Substitutions in a minibinder against fungal uS8m

The starting design was a helical minibinder of 74 residues, modelled with its first and third helices and its amino-terminal loop lying against the fungal small ribosomal subunit protein uS8m. Every structure and every verdict on binding here came from computation, and none from measurement.

Target sequence: MSLVNLAHVCSHLNNACKARLGLTSIPNSKLHLKLALALQNDGYLSSVVRGGPTPPPVHPILGNPNPVDEVEGIEPVTQSNVATRRLWLGLKYWQSEPVLGKLSMVSKPTRRVTIDVAGLRRVIRGERDNTVEGIRSPGESLYISTDRGILEARECVEKKLGGLVLCRIR

Starting binder sequence: DDDEDMTEEEFEESMKRRIREQLLKNFPIVYPELAGDPAALARFRRRINRMSQLELMRLEQAFIQRRAEILRQQ

Here is the predicted structure of the unmutated complex.
Amino acid sequence: MSLVNLAHVCSHLNNACKARLGLTSIPNSKLHLKLALALQNDGYLSSVVRGGPTPPPVHPILGNPNPVDEVEGIEPVTQSNVATRRLWLGLKYWQSEPVLGKLSMVSKPTRRVTIDVAGLRRVIRGERDNTVEGIRSPGESLYISTDRGILEARECVEKKLGGLVLCRIR
Amino acid sequence: DDDEDMTEEEFEESMKRRIREQLLKNFPIVYPELAGDPAALARFRRRINRMSQLELMRLEQAFIQRRAEILRQQ
Repeated sequence: MSLVNLAHVCSHLNNACKARLGLTSIPNSKLHLKLALALQNDGYLSSVVRGGPTPPPVHPILGNPNPVDEVEGIEPVTQSNVATRRLWLGLKYWQSEPVLGKLSMVSKPTRRVTIDVAGLRRVIRGERDNTVEGIRSPGESLYISTDRGILEARECVEKKLGGLVLCRIR
Repeated sequence: DDDEDMTEEEFEESMKRRIREQLLKNFPIVYPELAGDPAALARFRRRINRMSQLELMRLEQAFIQRRAEILRQQ
């Protein structure tokens, strides 16, 4: 798990949203994929697609009328192309503002932050737990790396899981 | 996870390199009137080599949109 690389991903996504891009890519890794899928599941990303260095067909974003064959432009991961694989992320906007908002790291390579279920219960109520500020609005999210993958704070409480606090969205 | 840590500069440069390669690949498609002009391509290459990451990202988005418009008119 590279928190250094995750911090770069967060900074990159913030910049892509400032530029109002519809589509951007990040390096493919297990950590990046798990986070991207969690973000998509929570409605922050419109798409998560594994692909190569060439942008996938942009039909949903740019209005291409013939989408069927463009799904096949996503190459399967093979031994020969693993190092060139990227995750392509669709960004969302509502009333000209990024839906994703601002990602910020909570754990850093030099300072890992963990939280238990009791701490997460405090945080989702809006209370501070140690160095972790509370969630103050329904639009905020906090992502935790648990034994069962990367989950949002409220789901962690439901499943009674704690773990390493990765990042938050405000 | 078996990924090696990258410095900020390495991460930024990998992103810029990918975009520059895609811009050069799509240059003759986006500017078909310049497709056979090596001086225009050389000027374009020099221009994108000086661009920041944010400028490159915006230019890539514009190229994607322009390419899609050209293909739709076919």

In the binder's opening loop, the backbones of Glu4 and Met6 hydrogen-bonded to target Asn5, while Asp5 hydrogen-bonded to target Ser2. Along helix 1, Phe11 rested against target His8, Val9 and Pro27, Met15 against His12, and Arg18 against Pro53, Arg86 and Trp88. From helix 3, Met57 covered target His12, Ala16 and Leu21, Gln61 reached Leu21 and Gly22, and Ile64 met Pro55. Each design below was made from the best one so far, the incumbent, and compared with it. All substitutions were in the binder.

1. The pair p.Thr7Ser and p.Met15Val is worth a look, because it impaired predicted binding to the target. Thr7, in the opening loop, had only grazed target His8, whereas Met15 in helix 1 had leaned on His12. The variant could not be placed on the target with confidence, so there were no new contacts to read. Valine is shorter than methionine and less comfortable in a helix, making it a plausible culprit, but the two substitutions were not separated. Neither was kept.

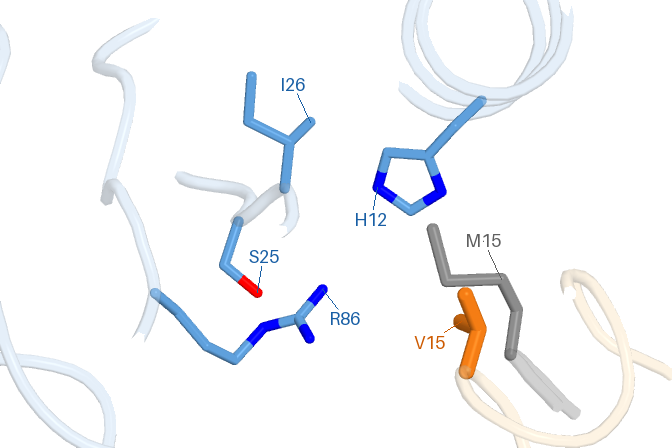
The p.Met15Val site near target His12, Ser25, Ile26 and Arg86, with the old side chain in gray, the new one in orange and target residues in blue. Only one of the repeated predictions is pictured each time, with dashes for its possible hydrogen bonds; a bond that most other predictions lack is treated as absent in the text.

2. Following p.Gln61Asn, predicted binding to the target was greatly enhanced. Gln61 in helix 3 had lain against target Leu21 and hydrogen-bonded to the backbone of Gly22. Asn61 preserved these interactions and also bonded to the backbone of Leu23. Asparagine carries the same amide on a shorter, less flexible stalk, which probably suited this stretch of exposed backbone. This design became the incumbent.

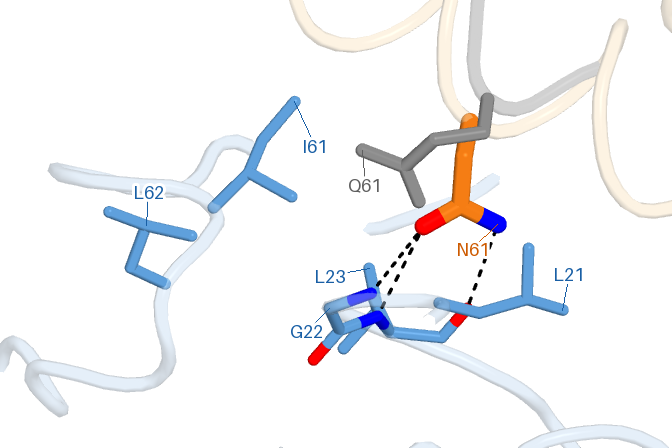
The p.Gln61Asn site with target Leu21, Gly22, Leu23, Ile61 and Leu62.

3. In the prediction, the p.Arg18Gln variant seemed to bind about as strongly as the incumbent. Arg18 in helix 1 had hydrogen-bonded to target Ser25 and the Pro53 backbone and had touched Pro53, Arg86 and Trp88, at the price of putting its positive charge beside that of Arg86. Gln18 retained only the contact with Arg86. Elsewhere, binder Met15 reached target Pro27 and binder Gln53 bonded to His12, while binder Gln22 lost its bond to Thr54. Relief from repulsion may have offset the losses, and the incumbent stayed.

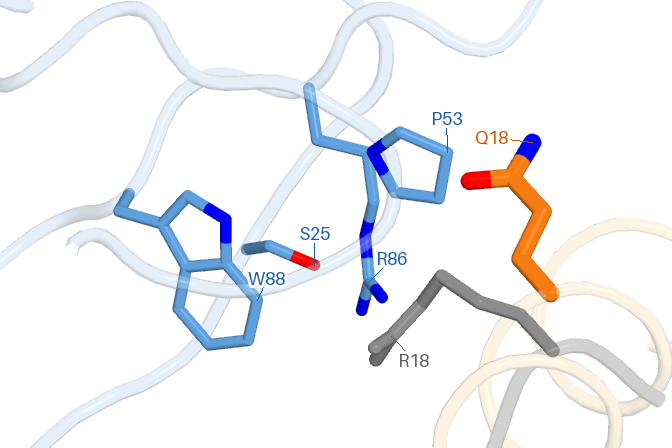
The p.Arg18Gln site with target Ser25, Pro53, Arg86 and Trp88.

4. Combining p.Arg18Gln with p.Gln53Tyr deserves a look, because it did not move predicted binding. Gln18 again gave up the arginine's wider contacts and rested on target Arg86. In helix 3, the incumbent's Gln53 had only brushed target His12, and Tyr53 hydrogen-bonded to it. Binder Met15 and Ile64 gained contact with target Pro27 and Leu23, respectively, but binder Gln22 and Met57 drew away from Pro53 and Ala16. These exchanges apparently balanced, and the pair was not adopted.

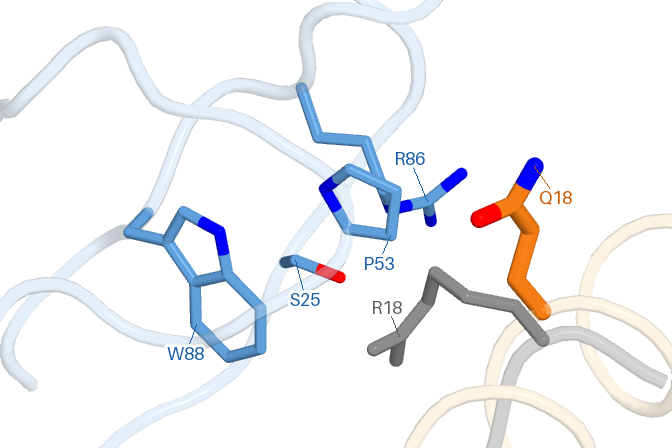
The p.Arg18Gln site in the design also carrying p.Gln53Tyr, with target Ser25, Pro53, Arg86 and Trp88.

5. Following p.Gln22Gly and p.Ile64Leu, predicted binding was enhanced. Gln22 in helix 1 had lain along target Pro53, Thr54 and Pro55, hydrogen-bonding to Thr54, whereas Gly22 scarcely reached Pro53. In helix 3, Leu64 kept the isoleucine's contact with target Pro55 and added Leu62 and Trp88. The binder also shifted, so that its Arg18 left target Pro53 and Trp88 and bonded to the backbone of Ala83. Leucine may have fitted this nonpolar patch better, or losing the glutamine may have let the binder settle differently; neither could be credited alone. Both passed into the new incumbent.

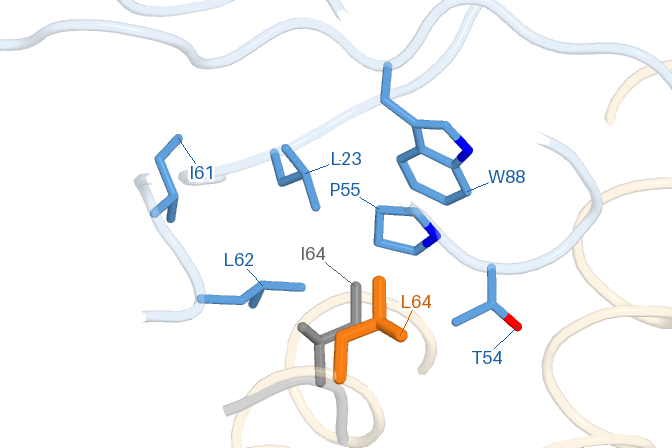
The p.Ile64Leu site with target Leu23, Thr54, Pro55, Ile61, Leu62 and Trp88.

6. It seemed that the p.Met15Ala variant bound far less strongly than the incumbent in the prediction. Met15 had bridged target His12 and Pro27, but Ala15 made no lasting contact. Binder Arg18 also lost its bond to target Ala83, and binder Leu64 its contact with Trp88, although binder Arg67 picked up Pro57. A methyl group presumably could not fill the space that methionine had occupied. This single substitution showed that position 15 mattered by itself, and methionine stayed.

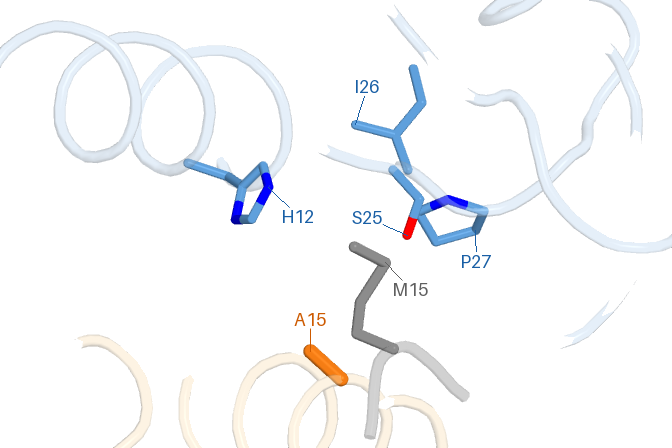
The p.Met15Ala site with target His12, Ser25, Ile26 and Pro27.

7. The pair p.Asn61Arg and p.Leu71Lys merits a look, because it severely impaired predicted binding. Asn61 had been fitted against target Leu21 and the backbone of Gly22 and Leu23, while Leu71, near the end of helix 3, had no persistent partner. No reliable arrangement of the complex emerged. A long, charged arginine could well have disrupted the close fit of the small amide, though a contribution from the lysine could not be excluded. Both were dropped.

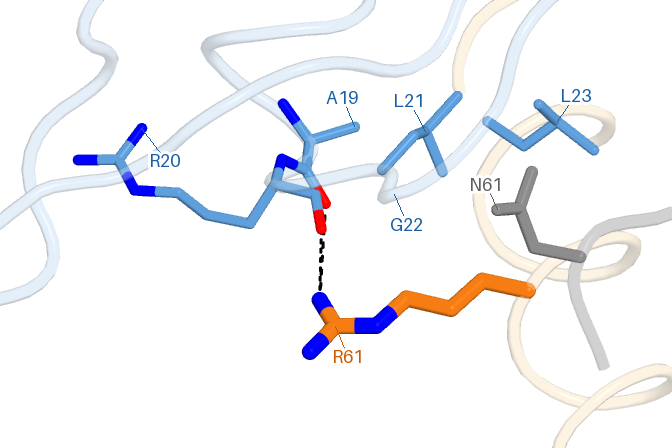
The p.Asn61Arg site with target Ala19, Arg20, Leu21, Gly22 and Leu23.

8. Following p.Met15Phe and p.Arg18Ile, predicted binding was sharply reduced. Met15 had contacted target His12 and Pro27, and Arg18 had rested on Thr84 and Arg86 while bonding to the Ala83 backbone. The variant's position on the target was too uncertain to interpret. A rigid phenyl ring may not have fitted where flexible methionine did, and isoleucine has no side-chain hydrogen-bond donor. Either or both could have been responsible, and the incumbent stood.

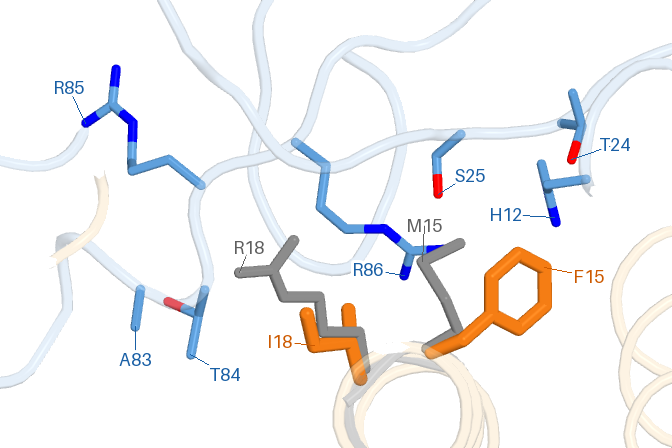
The p.Met15Phe and p.Arg18Ile variant laid onto the earlier design's pose, with target His12, Ser25, Ala83, Thr84 and Arg86 among the residues drawn.

9. The variant with p.Asp1Glu and p.Ala68Glu appeared to bind about as strongly as the incumbent in the model. Asp1, at the binder's tip, had glanced off target Lys30, and Glu1 found no stable partner. In helix 3, Ala68 had just reached target Leu62, while Glu68 skimmed Pro57, Val58 and His59. Both sites lay at the fringe of the interface, which probably explained their tolerance. Neither substitution was carried forward.

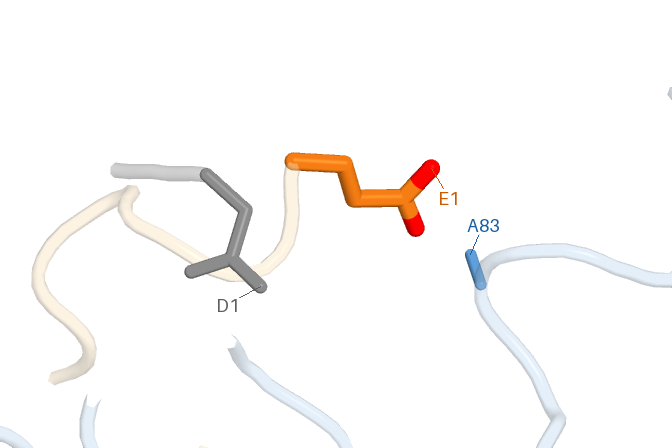
The p.Asp1Glu site with target Ala83, the old binder laid onto the new pose.

10. The pair p.Arg18Leu and p.Asn61Trp is worth examining, because it greatly impaired predicted binding. The binder adopted a different orientation altogether. Leu18 lay against target Val4 and His8, away from the arginine's partners Ala83, Thr84 and Arg86. Trp61 met target Asn15, Lys18 and Ala19, abandoning Leu21 and the backbone bonds to Gly22 and Leu23. The indole may have been too bulky for the asparagine's site, although leucine also removed a polar interaction. The incumbent was retained.

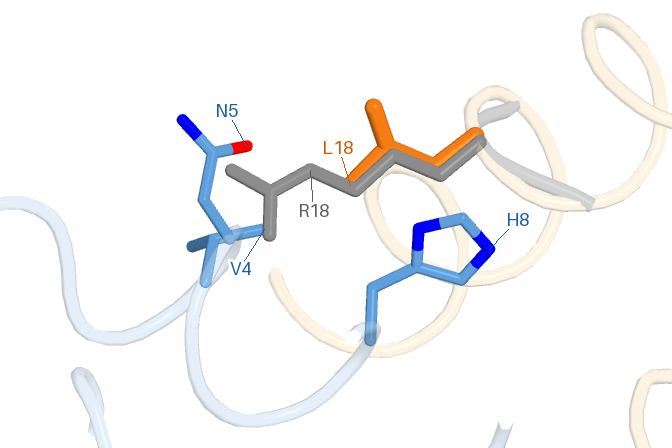
The p.Arg18Leu site with target Val4, Asn5 and His8, the old binder laid onto the new pose.

11. Following p.Leu71Glu, predicted binding was essentially unaltered. Leu71 had made no consistent contact, and Glu71 only grazed target Pro57. This end of helix 3 seemed exposed enough to accept a charge, which strengthened, without proving, the suspicion that Arg61 had caused the loss in design 7. Leucine stayed.

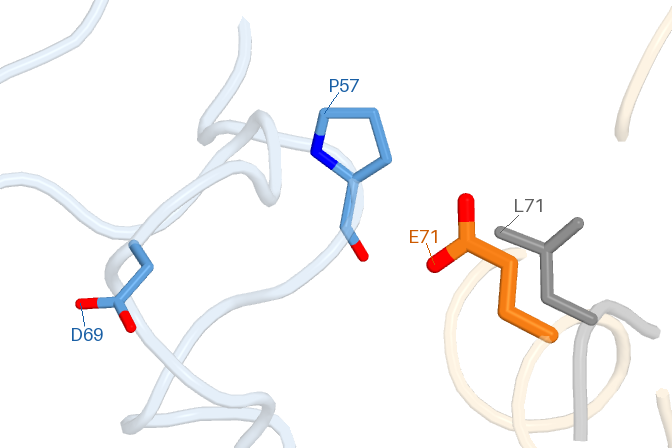
The p.Leu71Glu site with target Pro57 and Asp69.

12. It seemed that the p.Asp5Asn variant bound much less strongly than the incumbent in the prediction. Like Asp5, Asn5 in the binder's opening loop hydrogen-bonded to target Ser2 and touched Val4, although the binder as a whole shifted. These contacts did not explain the loss. The two side chains are nearly the same shape, so the negative charge may have mattered, perhaps because the target's amino terminus was nearby. Aspartate was kept.

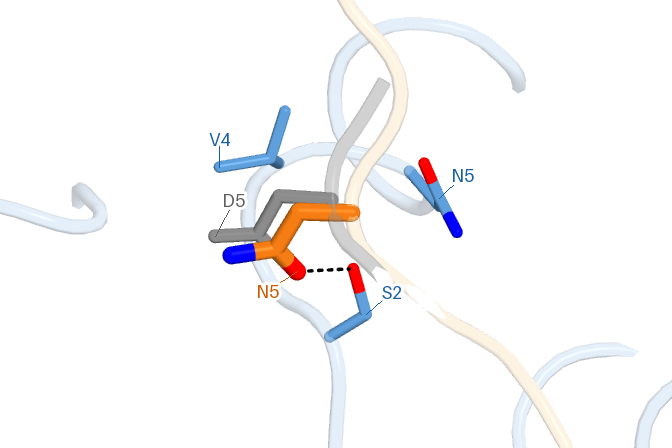
The p.Asp5Asn site with target Ser2, Val4 and Asn5.

13. The substitution p.Met57His deserves attention, because it severely impaired predicted binding. Met57 in helix 3 had nestled among target His12, Ala16 and Leu21, and with histidine there the complex could not be modelled with confidence. A rigid, polar ring was probably a poor replacement for a pliable chain on this largely nonpolar surface. The incumbent remained.

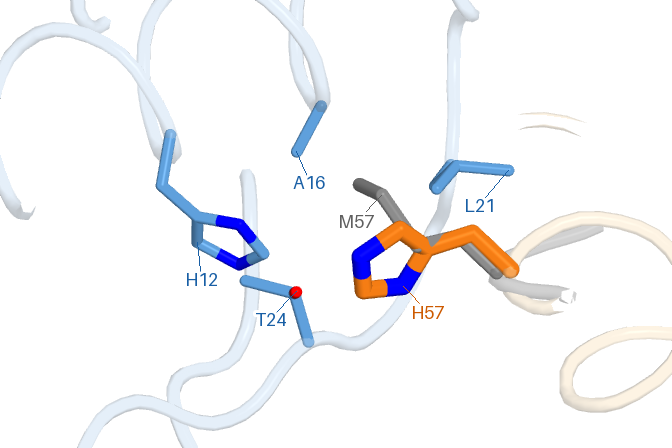
The p.Met57His variant laid onto the earlier design's pose, with target His12, Ala16, Leu21 and Thr24.

14. Following p.Arg18Gln and p.Gln53Tyr, now made on the incumbent from design 5, predicted binding was enhanced. Gln18 surrendered the arginine's contacts with target Ala83 and Thr84 but still rested on Arg86, without bringing a positive charge to it. Tyr53 kept the hydrogen bond that Gln53 made to target His12 and also pressed against that residue. The same pair had been neutral in design 4. One possible reason was that Arg18 had since left target Pro53 and Trp88, making it cheaper to replace. Neither substitution was tested alone on this background, and both entered the new incumbent.

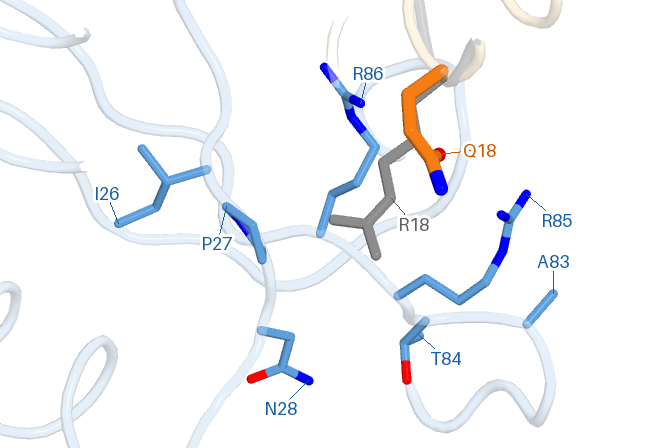
The p.Arg18Gln site with target Pro27, Ala83, Thr84, Arg85 and Arg86 among the residues drawn.

15. The p.Leu64Trp variant seemed, by prediction, to bind about as strongly as the incumbent. Leu64 lay against target Pro55 and Trp88; Trp64 kept both and added Thr54, to which binder Asn26 also formed a hydrogen bond. The patch apparently had room for a large ring, but the extra contact brought no clear benefit. Leucine stayed.

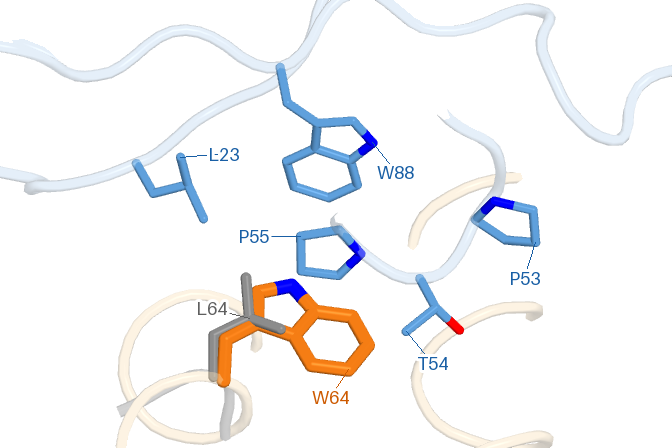
The p.Leu64Trp site with target Leu23, Pro53, Thr54, Pro55 and Trp88.

16. The substitution p.Glu60Asp is worth a look, because it impaired predicted binding. Glu60 in helix 3 had rested against target Trp88, which Asp60 could hardly reach. The charge was unchanged, so the shorter reach, or aspartate's weaker preference for helices, was the likelier cause. Glutamate was kept.

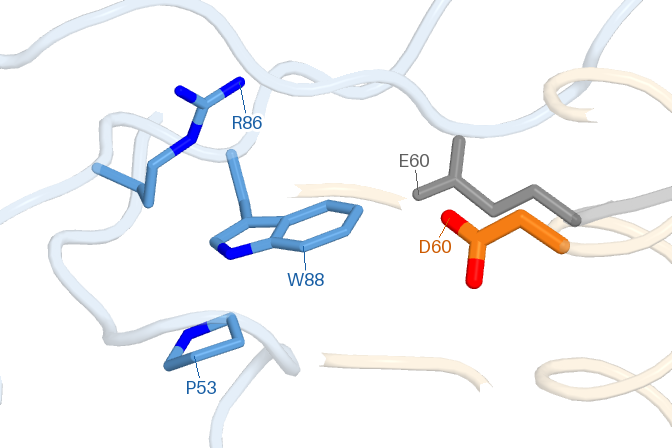
The p.Glu60Asp site with target Pro53, Arg86 and Trp88.

The best overall was design 14, carrying p.Arg18Gln, p.Gln22Gly, p.Gln53Tyr, p.Gln61Asn and p.Ile64Leu. It was predicted to bind far better than the starting design, with a confidently modelled interface.

Final binder sequence: DDDEDMTEEEFEESMKRQIREGLLKNFPIVYPELAGDPAALARFRRRINRMSYLELMRLENAFLQRRAEILRQQ

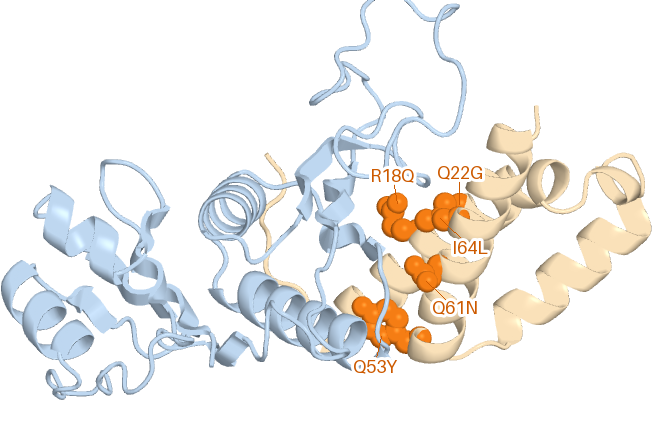
The final complex, with the target in pale blue, the binder in pale orange and the side chains that differ from the start as orange spheres.

For this target, the predictions favored flexible, nonpolar methionines at binder positions 15 and 57, flanking target His12 and reaching Pro27 and Leu21, respectively. They favored a small amide at 61 against target Leu21 and the Gly22 backbone, and aspartate at 5 beside target Ser2. Target Trp88 was well served by a full-length glutamate at 60 and a nonpolar residue at 64, where leucine, adopted with Gly22 in the binder, did about as well as tryptophan. On that background, neutral Gln18 beside target Arg86 and aromatic Tyr53 on target His12 were favored as a pair. Binder Phe11, the backbone bonds from the opening loop, and a salt bridge from binder Glu21 to target Arg85 also supported the final model, but were never tested directly.

The predictions argued against alanine at 15, histidine at 57, asparagine at 5 and aspartate at 60. Valine or phenylalanine at 15, branched nonpolar residues at 18, and arginine or tryptophan at 61 also looked best avoided, though each was seen only alongside another substitution. Glutamate at the peripheral positions 1, 68 and 71 made little difference to predicted binding.